Interviewer: The target is the ribonuclease P protein component from Actinomycetes: MLPSRYRLRRSSDFKAVLRRGRRVAGRYIVVYLSTSDTDRPGPQAGFVVGRNVGGAVVRNRIRRRLRHIVAARLAVIPARKRIVVRALPAAAAASFAELAAEFDRLLGRLTQTKNSQGTS

The starting minibinder is: DNPSNMDFDREERIVERSIERFEAGRLSPEQIERLIERIEILHDMAEARGDEDLAENLLDVAFEANAAL

Co-folded model of the target and the binder:
Amino acid sequence: MLPSRYRLRRSSDFKAVLRRGRRVAGRYIVVYLSTSDTDRPGPQAGFVVGRNVGGAVVRNRIRRRLRHIVAARLAVIPARKRIVVRALPAAAAASFAELAAEFDRLLGRLTQTKNSQGTS
Amino acid sequence: DNPSNMDFDREERIVERSIERFEAGRLSPEQIERLIERIEILHDMAEARGDEDLAENLLDVAFEANAAL
């Protein structure tokens, strides 16, 4: 369960993440990350599960899984960041473990500071 | 109060028709911009009413519509 104080709910915030955020796409999901301009102490997470993923039952299941995946990882998502997780159609056939592993991989790429490690 | 409920129902109908046209690829970029504006209004109303399912569905469409611009 993702507490409401960590949920991104405003359309303007989703638009800002889409327009100004960094993104990395995988097989099942796309993860977007941008800087929040709010005073809220923790990260804010939003979820996009479009109609091309499936019917309402399928979409609600995927949204719930993605919420659980993010809720378990709030400590490693940078504070004062907005994160949006967008499901791709292939997410409907993915296991929970596959979604979680892909989220971790994509988040790692978004938060990796290759500039500070590129001394060689 | 009653006028606010009529405004909500009217806005929902307009937005639903426009979403159908958007999904069919029948909106110009200008019409997509207007759809996004209407979705944002309806979303604020859905949030105020506690209609979480509608609010989430509207955010999904708004995200897709913005991406199409």

Designer: Every structure here, and every gain, loss or tie, is a computed estimate rather than a measurement.

Interviewer: Would the binder edit Leu59Ala outcompete the starting design?

Designer: No, it is predicted to lose badly. Leu59, on the binder's third helix, packs against target Arg9, Ser11 and Phe14. With alanine, no reliable pose emerges, probably because a methyl group cannot fill that space.

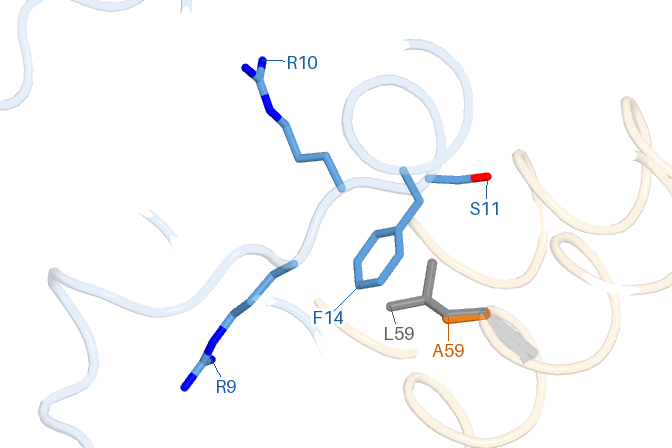
Leu59Ala laid onto the earlier pose near target Arg9, Ser11 and Phe14, with the old side chain gray, the new orange and target residues blue. Dashes in these pictures mark polar contacts in a single prediction; only those that persist from model to model count as bonds in the text.

Interviewer: With Asn66Trp, would the binder hold on more firmly?

Designer: Yes, in the prediction, and this becomes the current lead. Asparagine touches target Lys15 and hydrogen-bonds to Arg19. Tryptophan spreads across target Ser11, Phe14, Lys15 and Leu18, with a backbone hydrogen bond to Arg19. The broad ring seems to suit this partly nonpolar helix face.

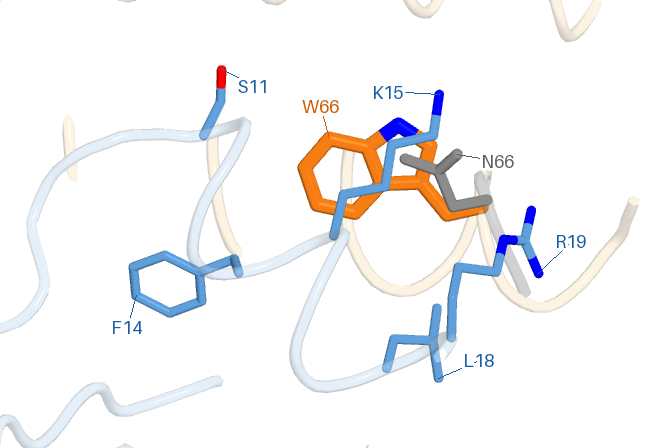
Asn66Trp beside target Phe14, Lys15, Leu18 and Arg19.

Interviewer: Is binding preserved, improved or reduced by Glu64Asp with Ala67Leu?

Designer: Predicted binding improves greatly, so both carry forward. Alanine only grazes target Leu18, whereas leucine packs against it and Arg86. Asp64 gives up glutamate's salt bridge to target Arg86. The added packing plausibly drives the gain, though the edits come together.

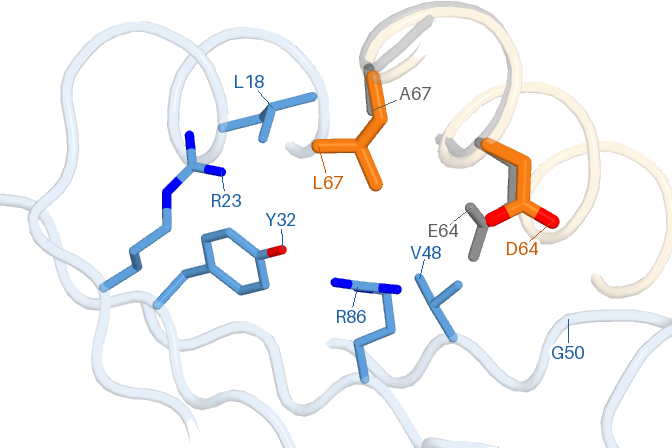
Ala67Leu and Glu64Asp near target Leu18, Gly50 and Arg86.

Interviewer: Does Glu56Ile make the association less stable?

Designer: Yes, it is computed to be less stable than with the current lead. Isoleucine still rests on target Arg63 but loses glutamate's salt bridges to Arg63 and Arg67, suggesting that charge matters here.

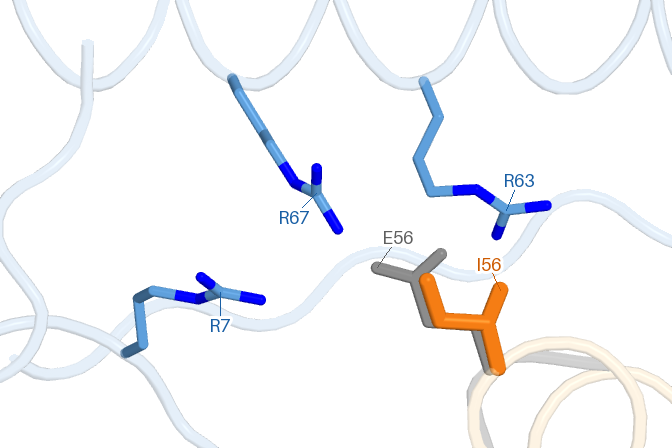
Glu56Ile facing target Arg7, Arg63 and Arg67.

Interviewer: Would Glu16Trp, His43Tyr and Asp60His strengthen the grip?

Designer: No, modelled binding stays roughly level, and the current lead stands. Trp16 trades a salt bridge with target Arg51 for packing. Tyr43 keeps histidine's hydrogen bond to the target Arg9 backbone. His60 leaves target Val49, Arg59 and Arg63 for Gly50, Asn52 and Arg86. Binder Glu52 and Asp53 gain salt bridges, perhaps compensating.

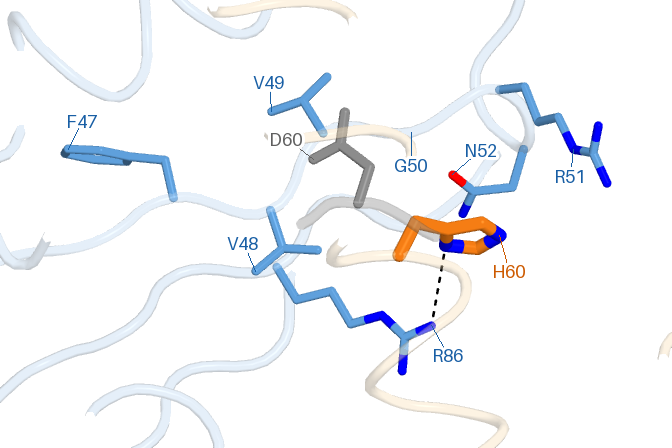
Asp60His near target Val49, Gly50, Asn52 and Arg86.

Interviewer: Would His43Tyr with Leu67His outcompete the current lead?

Designer: No, it is expected to lose heavily, with no dependable pose. Tyr43 is tolerated in the previous design, so suspicion falls on polar histidine replacing the leucine that packs against target Leu18 and Arg86.

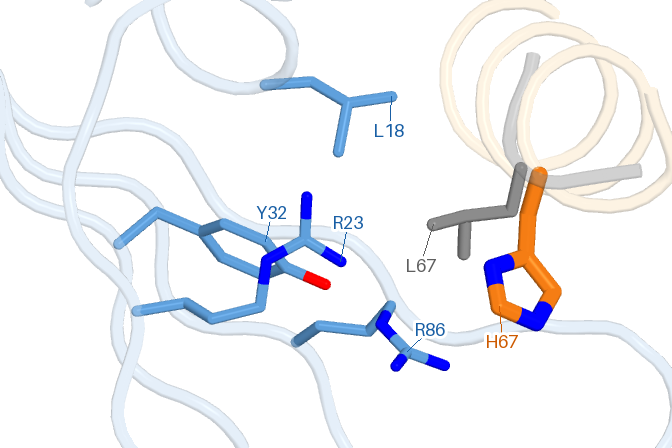
Leu67His laid onto the earlier pose near target Leu18, Tyr32 and Arg86.

Interviewer: Would Glu56Met, Asp64Ser and Leu67Met give a firmer hold?

Designer: No, the predicted hold is far weaker, and the pose is uncertain. Met56 cannot form salt bridges with target Arg63 and Arg67, while flexible Met67 may fit target Leu18 less well. Asp64 has little contact to lose. Their effects cannot be separated.

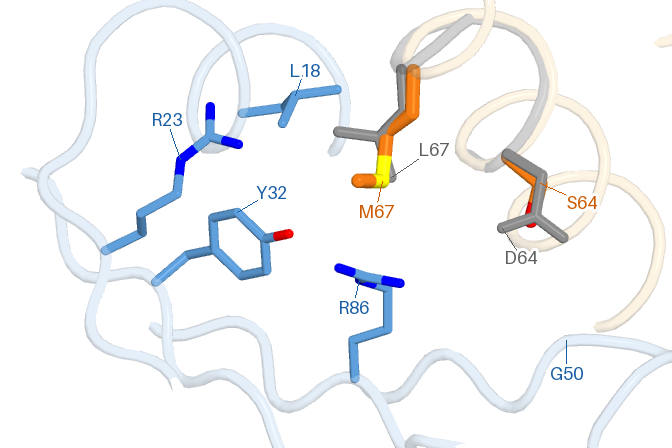
Leu67Met and Asp64Ser laid onto the earlier pose near target Leu18, Gly50 and Arg86.

Interviewer: What happens to binding after Ile19Asp and Asp60Gln?

Designer: It falls sharply in the prediction, leaving no trustworthy pose. Binder Asp60 hydrogen-bonds to the target Val49 backbone and pairs with Arg59 and Arg63; glutamine lacks its charge. Ile19 only brushes target Arg51, but aspartate could disturb the binder's first helix. Either edit may be responsible.

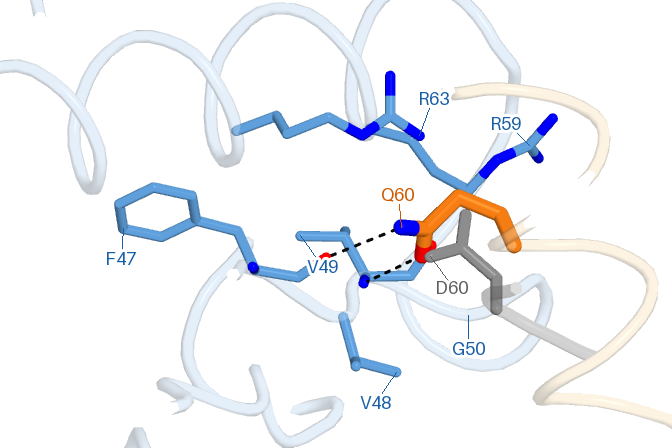
Asp60Gln near target Val49, Arg59 and Arg63.

Interviewer: Does Trp66Phe destabilize the association?

Designer: Yes, computed stability drops. Phenylalanine keeps target Ser11 and Lys15 but loses Phe14 and Leu18. The smaller ring apparently cannot span the nonpolar patch.

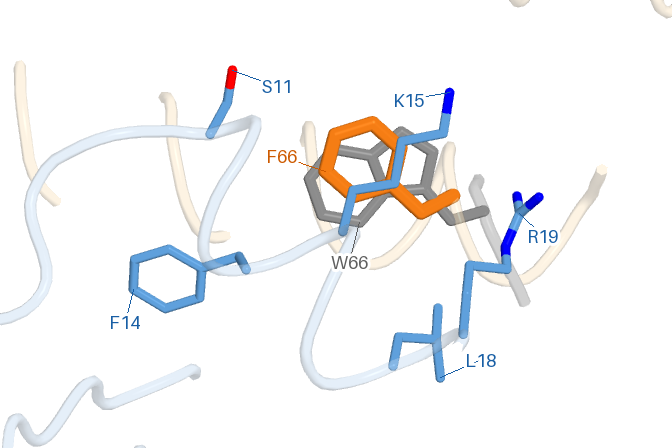
Trp66Phe beside target Ser11, Phe14, Lys15 and Leu18.

Interviewer: Would Glu56Arg tighten the grip?

Designer: No, it is predicted to weaken it. Arginine still packs against target Arg63, but puts positive charge beside Arg63 and Arg67, where glutamate forms salt bridges. As with isoleucine, losing those bridges is the likely cost.

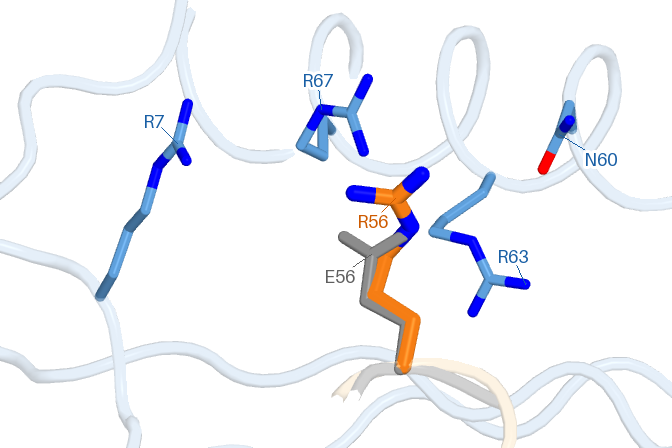
Glu56Arg facing target Arg63 and Arg67.

Interviewer: Could Glu56Val with Leu59Gln beat the current lead?

Designer: No, it is predicted to trail far behind, without a credible pose. Valine removes the charge facing target Arg63 and Arg67, and glutamine puts a polar group where leucine meets target Ser11 and Phe14. Both plausibly hurt.

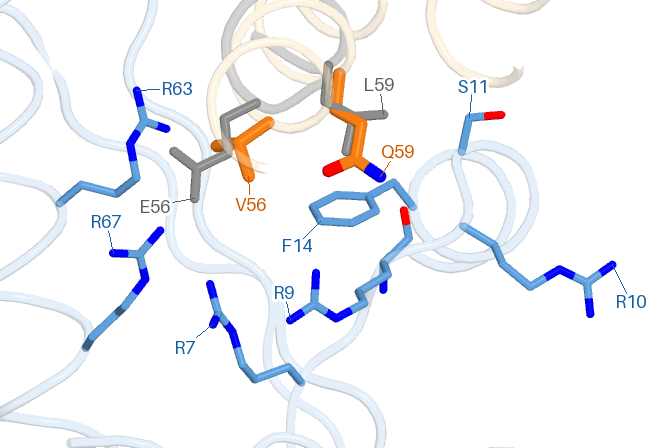
Leu59Gln and Glu56Val laid onto the earlier pose near target Phe14, Arg63 and Arg67.

Interviewer: With Leu67Glu, would the binder hold more firmly?

Designer: No, much less firmly in the model. Glutamate still touches target Leu18, forms salt bridges with Arg23 and Arg86, and hydrogen-bonds to Tyr32, so the contacts alone don't explain the loss. Shedding water from a charged group may cost more than those bonds repay.

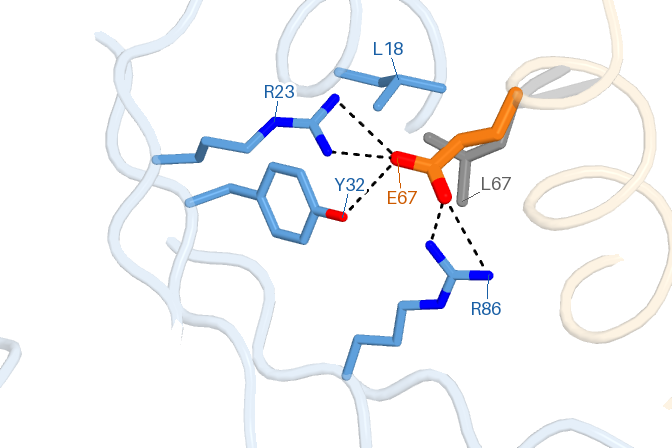
Leu67Glu among target Leu18, Arg23, Tyr32 and Arg86.

Interviewer: Is binding preserved after His43Phe?

Designer: No, predicted binding is reduced. On the binder's second helix, phenylalanine packs against target Arg10 and Ser11 but loses the hydrogen bond to the Arg9 backbone. Histidine and tyrosine both make that bond, suggesting a donor is useful.

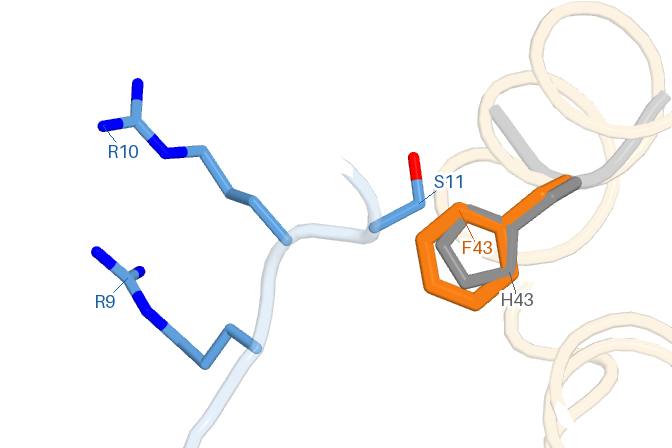
His43Phe beside target Arg9, Arg10 and Ser11.

Interviewer: Do Ile14Arg, Glu30Ala and Leu59Met make the association less stable?

Designer: No, it is computed to be more stable, and this becomes the current lead. Binder positions 14 and 30 make no lasting target contact, and methionine packs against target Ser11 and Phe14 as leucine does. Binder Glu40 and Asp44 gain contacts with target Ser11, and Glu47 with Arg9, while a few others lapse. The second helix may sit better, but no single edit can be credited.

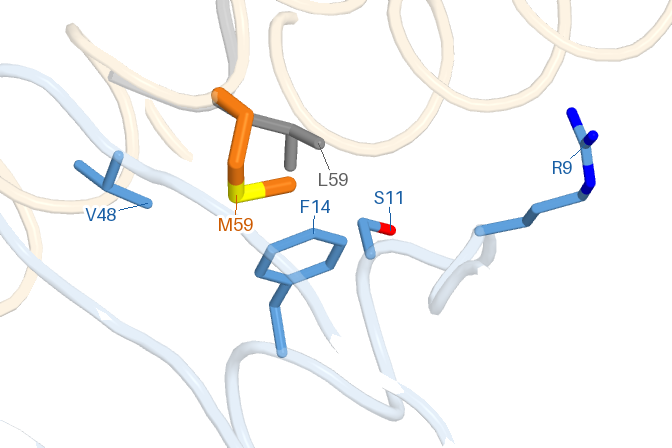
Leu59Met near target Arg9, Ser11 and Phe14.

Interviewer: Would Glu47Leu strengthen the grip?

Designer: No, expected binding is about the same, so the edit is not kept. Leucine retains the packing on target Arg9 without glutamate's salt bridge, which therefore seems dispensable.

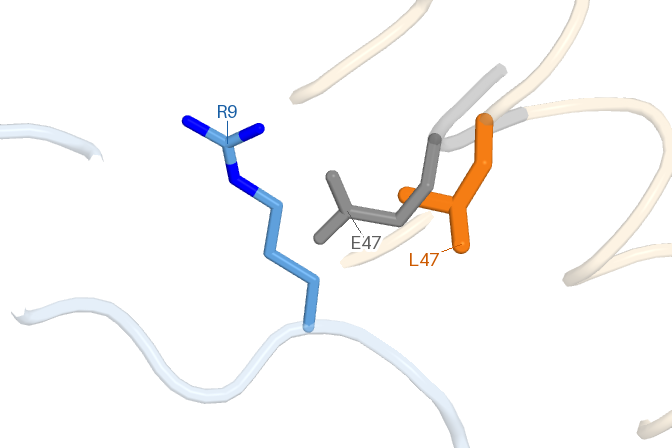
Glu47Leu beside target Arg9.

Interviewer: Would Glu12Asp, Gln31Arg and Ile41Ala outcompete the current lead?

Designer: No, the prediction has them losing. None of these positions touches the target consistently, though binder Asn57 loses a hydrogen bond to target Arg59. The contacts explain little; the binder's own fold may be affected.

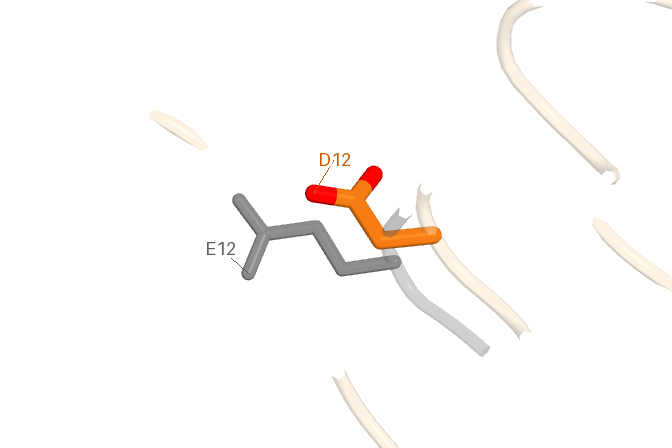
Glu12Asp, with no target residue close enough to draw.

Interviewer: Would Glu56Leu with Asp60Glu hold the target more firmly?

Designer: No, the modelled hold is far weaker. Leu56 loses the salt bridges to target Arg63 and Arg67 and only skims them. Glu60 keeps its bonds to target Val49 and Arg63 but loses Arg51 and Arg59. Weaker pairing with this arginine cluster is the likely cause.

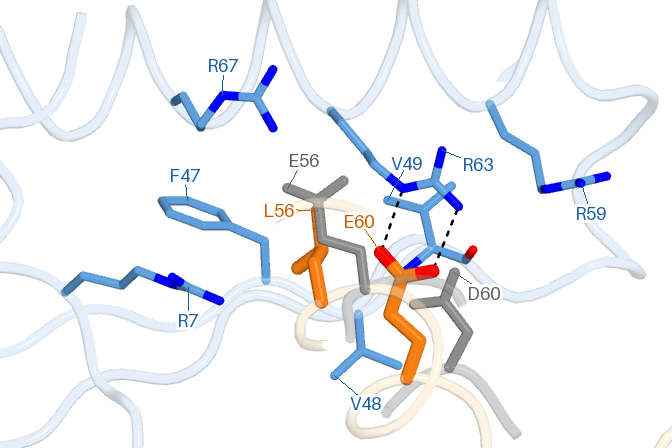
Asp60Glu and Glu56Leu near target Val49, Arg59, Arg63 and Arg67.

Interviewer: Which design comes out best?

Designer: The one carrying Ile14Arg, Glu30Ala, Leu59Met, Glu64Asp, Asn66Trp and Ala67Leu, predicted to bind far better than the start: DNPSNMDFDREERRVERSIERFEAGRLSPAQIERLIERIEILHDMAEARGDEDLAENLMDVAFDAWLAL

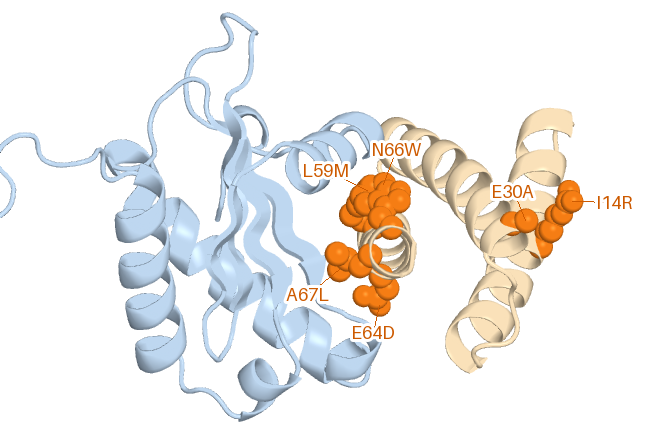
The final complex, with the target pale blue, the binder pale orange and side chains that differ from the start as orange spheres.

Interviewer: What does this target want from a binder?

Designer: The predictions favor a nonpolar ridge on the binder's third helix: leucine or methionine at 59 against target Phe14, tryptophan at 66 across Phe14 and Leu18, and leucine at 67 against Leu18 and Arg86. Binder Phe63, never varied, sits between them, reaching target Tyr32, Val48 and Val84.

Beside that ridge, they favor glutamate at 56 for target Arg63 and Arg67, and a hydrogen-bond donor at 43. Aspartate at 60 suits the target Val49 backbone and nearby arginines, although histidine is tolerated in one combination. Position 47 seems not to need its charge.

They disfavor shrinking 59 or 66, removing the acid at 56, and putting glutamate at 67, even on a target so rich in arginine.